The target is a DUF1871 domain-containing protein from Bacillota, possibly just one domain of it: MKYNKIEKIINDWDPINLFPYSPPDEYRTEIEKIYNSCDKVCDKEALGRLIYKVFVDEFGDDVFKFNVNKCVEIAGLILSEDTL

The starting binder is a nanobody, numbered sequentially along its chain: QVQLVESGGGPVEAGGSLRLSCAASGRGFDFYDVAWFRQAPGKEREFLSVLRLISGRESIADSVKGRFTMSRDPAKITVYLQMNGLKPEDTAVYYCAAVFVGRKRELRLESYYNDWGQGTQVTVSS

Co-folded model of the target and the binder:
């Protein structure tokens, strides 16, 4: 799984609605955690739960308002064969 | 980055009330976490409260719970600290601080706030 694809999908999603007010690398911490954990996570469902956990752990459920199902959808985009 | 200016401090009698203001300037203020800290003479700076502007969620230190509350104005450029039931031990310099949408576990730590006001003195007489 490529870092640049995760970065693009997460930044395009912008789940906290931070852009354009934040620097373009504001999600670096979350992207790195997802990337570094992907070697242990191979399927869409597991990656979706990982994405959900990373964002809730970092921002809290008062700020991150998406559910696990949305995160699984995002995981599907990351795992798809479509290139950047 | 935001620039922050506190106001509303001054002398007050024990049992009285004060409302401190934190006026902000800068883009994207609605995405900031804004906190109040205080520093009494000879003591370390103490966390009092934080308002997460993106969510409206307030977190308050146990030492002032029930007496202090945060709010913001409808224009969303000023944050307030309402202080009721003031005691002589509340005498301190009060600071507002801000960070662009801080991560949850760090909101009580002064080291995570990037932008600070100059402080406003509150003096509670007995």
């Amino acid at each position: 799984m490529k870092y640049n694809k995760i970065e693009k999908i997460i930044n395009d999603w912008d789940p906290i609605n931070l852009f354009p007010y934040s620097p373009p690398d504001e999600y670096r911490t979350e992207i790195e955690k997802i990337y570094n954990s992907c070697d242990k996570v191979c399927d869409k469902e597991a990656l979706g739960r990982l994405i959900y956990k990373v964002f809730v752990d970092e921002f809290g459920d008062d700020v991150f308002k998406f559910n696990v199902n949305k995160c699984v959808e995002i995981a599907g985009l990351i795992l798809s064969e479509d290139t950047l | 980055q935001v620039q922050l200016v506190e106001s509303g401090g001054g002398p007050v009698e024990a049992g009285g009330s004060l409302r401190l203001s934190c006026a902000a300037s800068g883009r994207g203020f609605d995405f900031y976490d804004v906190a109040w800290f205080r520093q009494a003479p000879g003591k370390e700076r103490e966390f009092l409260s934080v308002l997460r502007l993106i969510s409206g969620r307030e977190s308050i230190a146990d030492s002032v719970k029930g007496r202090f509350t945060m709010s913001r104005d409808p224009a969303k450029i000023t944050v307030y600290l309402q202080m009721n039931g003031l005691k002589p031990e509340d005498t301190a310099v009060y600071y507002c601080a801000a960070v662009f949408v801080g991560r949850k576990r760090e909101l009580r730590l002064e080291s995570y706030y990037n932008d600070w006001g100059q402080g406003t003195q509150v003096t509670v007489s007995s």

All structures and binding effects here are model predictions, so experiments might show something different.

Here's my read on F31M+R52V+F100S: probably a large loss in predicted affinity. In the starting design, F31 in CDR1 rests against target Y21, and F100 in CDR3 covers target L18, Y21 and S22. R52 in CDR2 makes a salt bridge to target D62 and a hydrogen bond to the F59 backbone. The mutant gives up both rings and the charge, and has no reliable modelled pose, so I can't apportion the damage. The starting design remains the incumbent, the best so far.

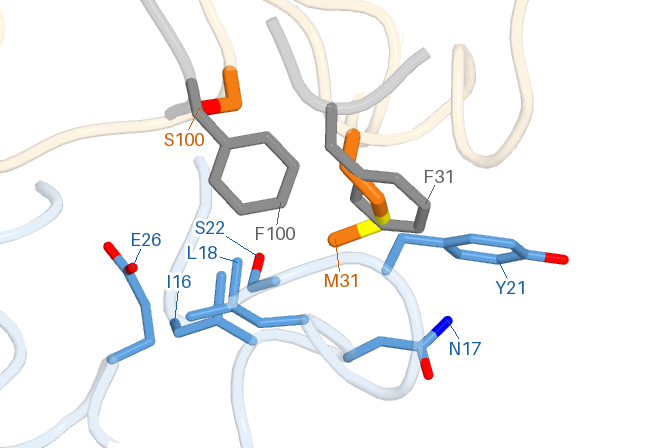
F31M and F100S near target L18, Y21 and S22, with old side chains gray, new ones orange and target residues blue. Each close-up shows one of several predicted models, with close polar atoms joined by dashes; the description keeps to bonds found in a majority of the models.

Next is F31N+V101I+K104H. Predicted outcome: a large gain of affinity. In CDR3, the longer I101 keeps valine's contact with target L18 and trades F59 for I16. H104 retains lysine's backbone hydrogen bond to target E58 and its contact with G60, while adding a hydrogen bond to the D57 backbone and packing against F59. N31 loses target Y21, so I suspect the CDR3 edits supply the gain, though none is isolated. This becomes the incumbent.

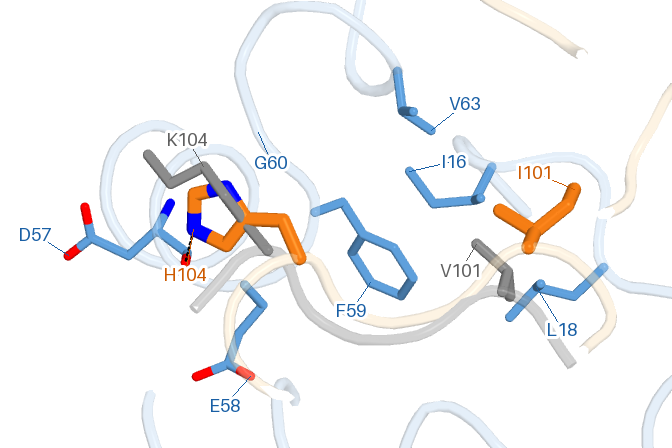
K104H and V101I with target I16, L18 and D57 through G60.

I101W+H104Q+R105Y on the target: probable severe impairment of modelled binding. No dependable pose emerges. Tryptophan may be too bulky for the spot I101 fills beside target I16 and L18, and glutamine removes the ring from a position that contacts target F59 and G60. R105 only grazes target D57 in the incumbent, so it has less to lose.

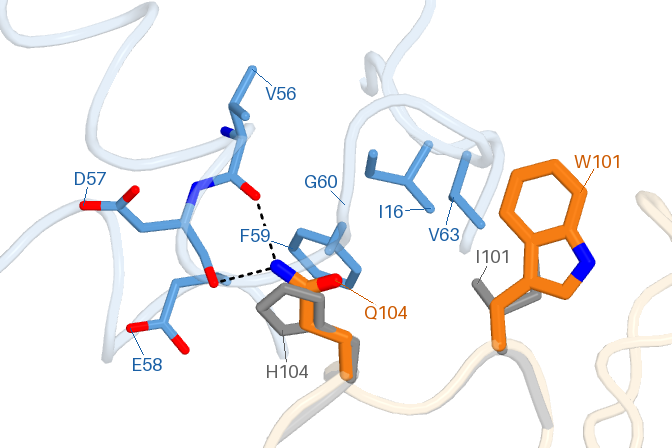
H104Q and I101W beside target I16 and D57 through G60.

The expected effect of F100V+R103D is that binding gets much weaker. The incumbent's R103, in CDR3, forms salt bridges with target E26, E30 and E58, hydrogen-bonds to the E26 backbone and lies against F59. Aspartate would put a negative charge into that acidic cluster, while V100 offers target L18 and Y21 less surface. Repulsion is my main suspect, but the complex is too uncertain to confirm it.

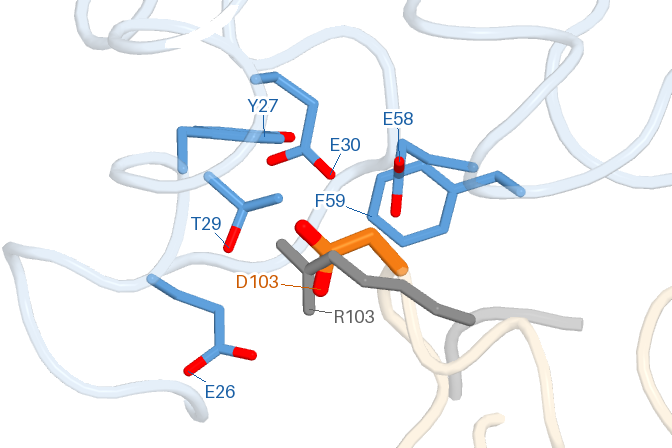
R103D, laid onto the earlier design's pose, among target E26, E30, E58 and F59.

On to S55L+F100Y+G102S. Predicted call: sharply reduces binding. S55 in CDR2 hydrogen-bonds to target D62, which a leucine side chain cannot do. Y100 adds a hydroxyl to the ring that sits on target L18 and Y21, and S102 adds a side chain where glycine just brushes target F59. Any of these could upset the fit, and there is no trustworthy pose to tell them apart.

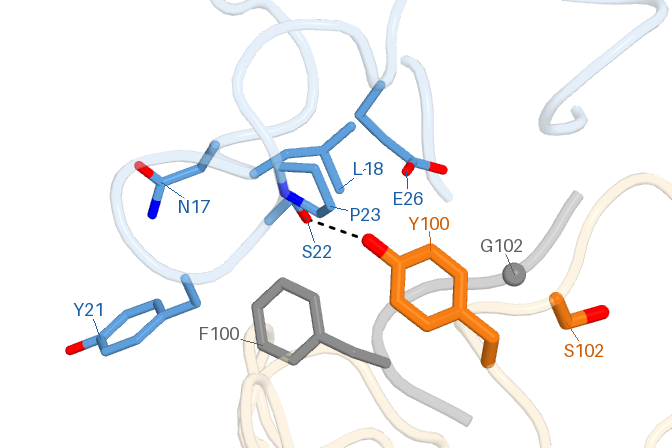
F100Y and G102S near target L18, Y21, S22 and E26.

My read on S55A+I101W: probably a large drop in computed affinity. Alanine removes the hydroxyl that bonds to target D62, and tryptophan again replaces the compact isoleucine at target I16 and L18. The binder can't be placed with confidence. Both W101 mutants behave this way, which suggests crowding, although each carries other edits.

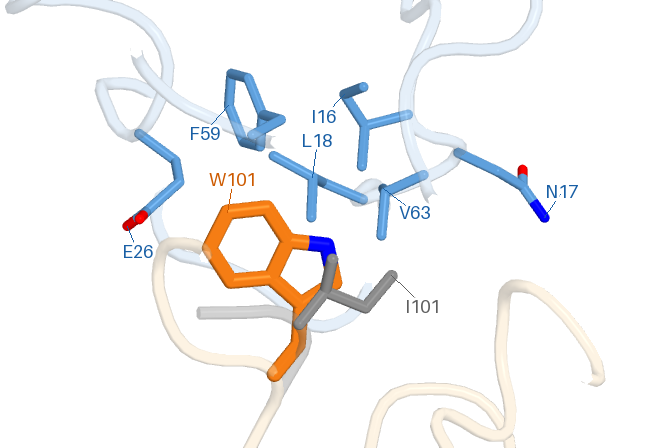
I101W with target I16, L18 and F59.

Now R52K+I54T+R103K. Predicted outcome: a large loss of affinity. The charges are preserved, yet no credible pose remains. Arginine's flat guanidinium group can hydrogen-bond in several directions, which plausibly helps R52 bridge target D62 and the F59 backbone, and R103 span target E26, E30 and E58. Lysine may not cover that geometry. I54 in CDR2 only skims target V63, making it a less obvious cause.

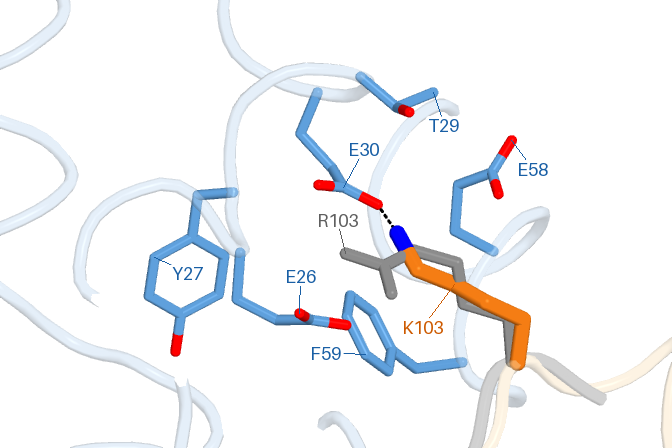
R103K facing target E26, E30, E58 and F59.

F100R+H104I+R105S against this target: probable impairment of predicted binding. This time the complex can be read. R100 still lies on target Y21 but loses L18. I104 keeps the backbone bond to target E58 and the packing on F59, but drops D57 and G60. S105 is marginal near target E58, and binder R52 picks up target V63. Losing hydrophobic cover on L18 is one plausible cost.

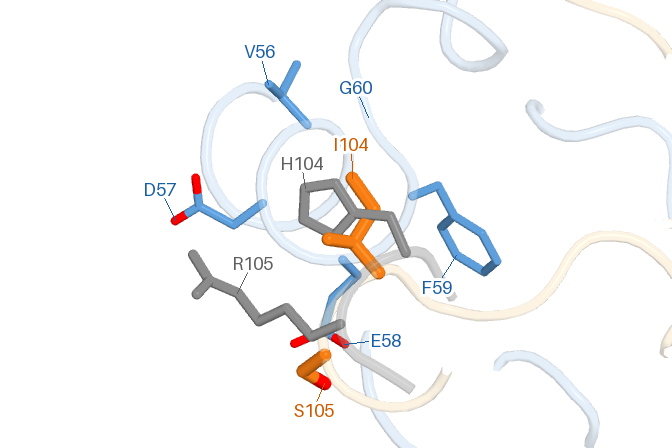
H104I and R105S alongside target D57 through G60.

The predicted effect of I101F+G102S+R103K is that binding gets much weaker. These consecutive CDR3 edits put a ring where isoleucine meets target I16 and L18, restrict the flexible glycine near target F59, and replace the arginine in the acidic cluster. The pose is again unreliable. The result fits a dislike of either aromatics at 101 or lysine at 103, without proving either.

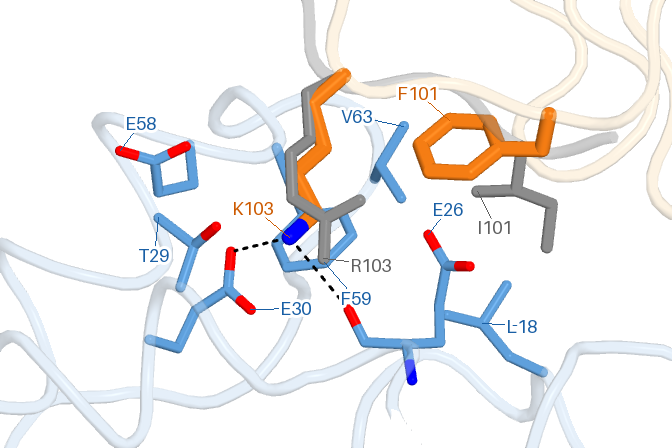
R103K and I101F near target L18, E26, E30, E58 and F59.

Take I54F+S55E. Predicted call: greatly reduces binding. Glutamate replaces the serine that hydrogen-bonds to target D62, presumably setting acid against acid. Phenylalanine adds bulk where I54 has only a glancing contact with target V63. With no convincing pose, both explanations rest on chemistry alone.

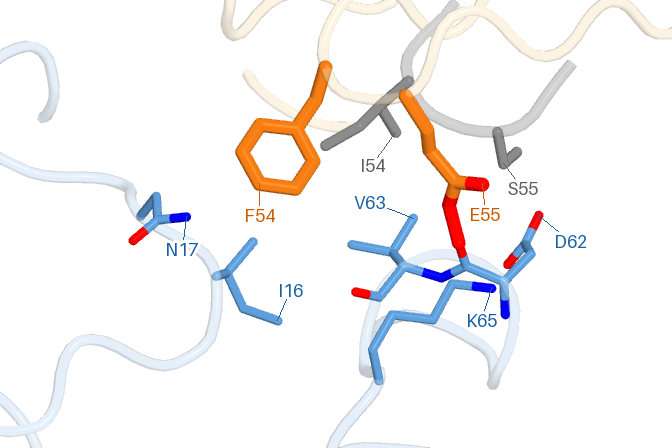
S55E and I54F next to target D62, V63 and K65.

Here's how I read G28D+N31R+V99I: probably a gain in predicted affinity. None of these positions holds a stable contact in the incumbent. Now D28 in CDR1 hydrogen-bonds to and rests against target Y21, and R31 reaches the target N17 backbone. I99 in CDR3 still stays clear of the target. Bringing CDR1 back into the interface is the likeliest explanation, and this mutant takes over as the incumbent.

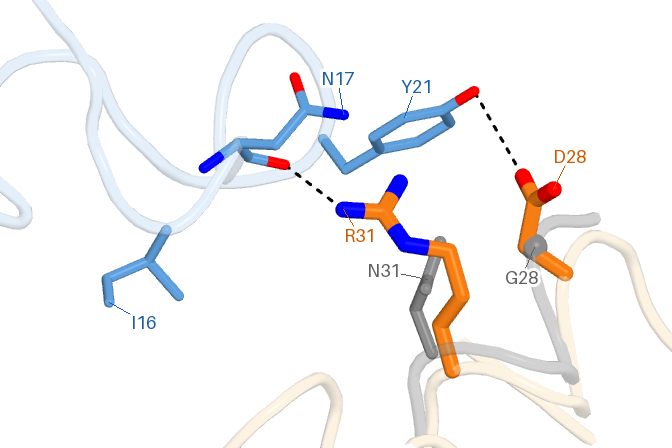
N31R and G28D with target I16, N17 and Y21.

Next comes R31N+H104T+R105S. Predicted outcome: a large loss of affinity. The shorter N31 gives up the bond to the target N17 backbone. T104 keeps the backbone bond to target E58 and hydrogen-bonds to the F59 and G60 backbones, but loses histidine's packing and its bond to D57. S105 also loses the bond that R105 makes to the target D57 backbone in this incumbent. The new polar contacts apparently don't make up the difference.

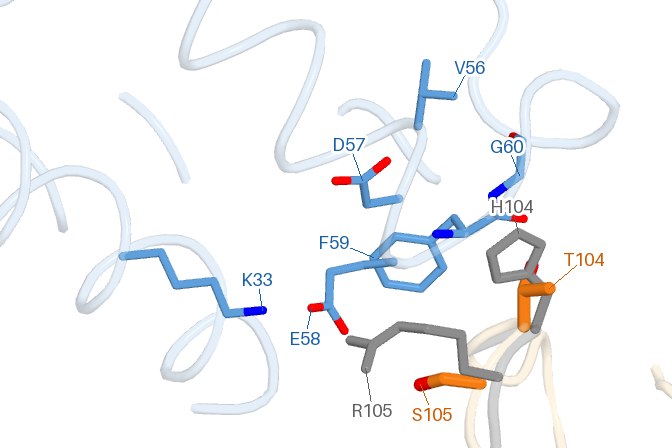
H104T and R105S beside target D57 through G60.

H104V+R105S on the target: probable improvement in modelled binding. V104 keeps the backbone bond to target E58 and packs against F59, S105 has no lasting contact, and binder I101 now reaches target F59 too. The bonds from both edited positions to the target D57 backbone disappear, so they look dispensable, perhaps offset by better hydrophobic packing around F59. This is the new incumbent. Since the previous mutant also has S105, its predicted loss points to N31, T104 or both.

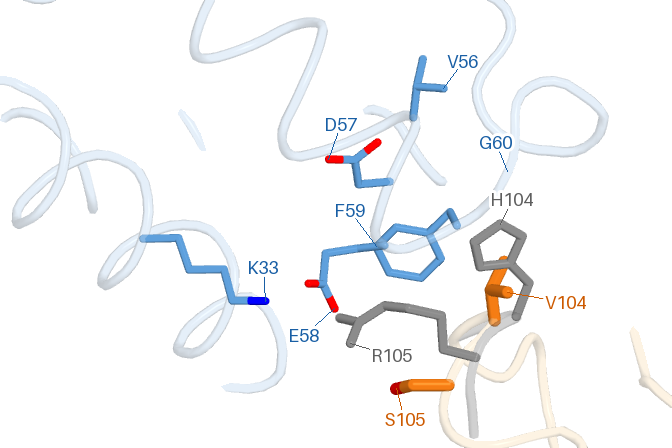
H104V and R105S along target D57 through G60.

The expected effect of R31N+V104I+Y112H is that binding weakens greatly. In the incumbent, R31 hydrogen-bonds to the backbones of target I16 and N17 and lies against N17, all of which N31 loses. I104 makes the same contacts as valine, but binder I101 slips off target F59 while R52 gains V63. Position 112 in CDR3 has no stable contact either way. Both R31N mutants fare badly, which implicates the arginine, though the larger I104 may contribute.

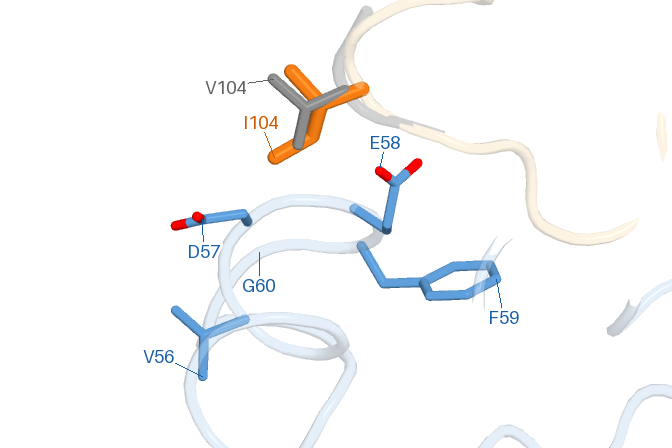
V104I with target E58, F59 and G60.

Now for R52H+I54L+V104R. Predicted call: strongly reduces binding. H52 touches target V63 but loses arginine's links to D62 and the F59 backbone, and L54 drifts out of contact. R104 keeps its backbone bond, packs on target E58 instead of F59 and forms its own salt bridge to D62.

Elsewhere, binder R57 in CDR2 loses its salt bridge to target D61 and its packing on D62, and R103 loses its salt bridge to E58. New contacts from R103 to target T29 and from S105 to E58 evidently don't compensate. The added arginine may disturb an existing charge network more than it strengthens it.

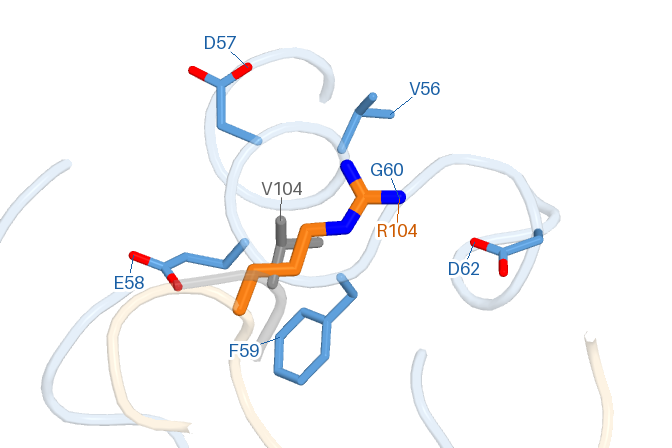
V104R near target E58, F59, G60 and D62.

My read on S55H+R57K+F100V: probably a large loss in computed affinity. H55 bonds to the target D62 backbone and spreads over D62, V63 and K65, but K57 merely touches D62, without arginine's salt bridges to D61 and D62. V100 holds target Y21 and loses L18, which binder I101 also lets go of. I infer that the lost charge pairs and L18 packing outweigh histidine's wider footprint.

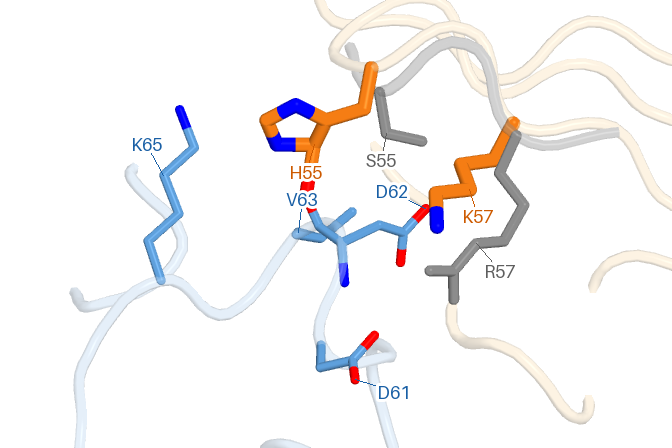
S55H and R57K facing target D61, D62, V63 and K65.

The best design overall carries G28D+F31R+V99I+V101I+K104V+R105S relative to the start, and has a confident modelled interface and much stronger predicted binding: QVQLVESGGGPVEAGGSLRLSCAASGRDFDRYDVAWFRQAPGKEREFLSVLRLISGRESIADSVKGRFTMSRDPAKITVYLQMNGLKPEDTAVYYCAAIFIGRVSELRLESYYNDWGQGTQVTVSS

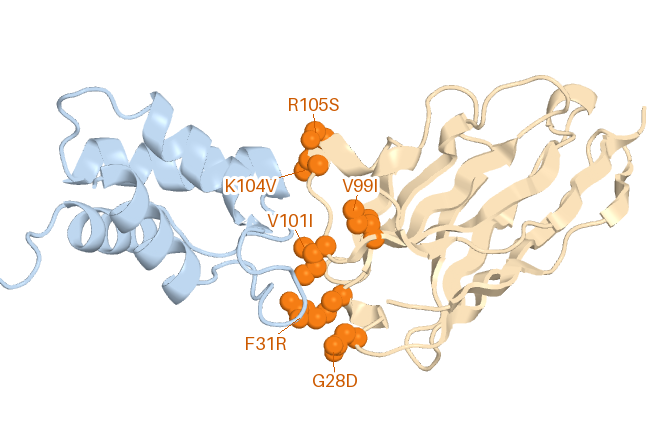
The whole final complex, with the target pale blue, the binder pale orange and side chains that differ from the start as orange spheres.

For this target, the predictions favor arginines on its acidic patches: binder R103 at target E26, E30 and E58, R52 at D62 and the F59 backbone, and R57 at D61 and D62. A small hydrogen-bonding serine suits position 55, beside target D62. In CDR1 they favor R31, long enough to reach the target I16 and N17 backbones. The case for D28 and I99 is thinner, since neither is among the final design's main contacts.

On the hydrophobic surface, they favor binder F100 over target L18 and Y21, the aliphatic I101 across I16, L18 and F59, and a compact V104 against F59. The backbone bond from position 104 to target E58 survives every substitution with a readable pose, and serine appears sufficient at 105.

Going by the predictions, I would avoid acids at binder positions 55 and 103, lysine in place of the arginines at 52, 57 and 103, aromatics at 101, and replacing F100 or G102. Every mutant combines edits, so these preferences come from recurring patterns and chemistry rather than from isolated effects.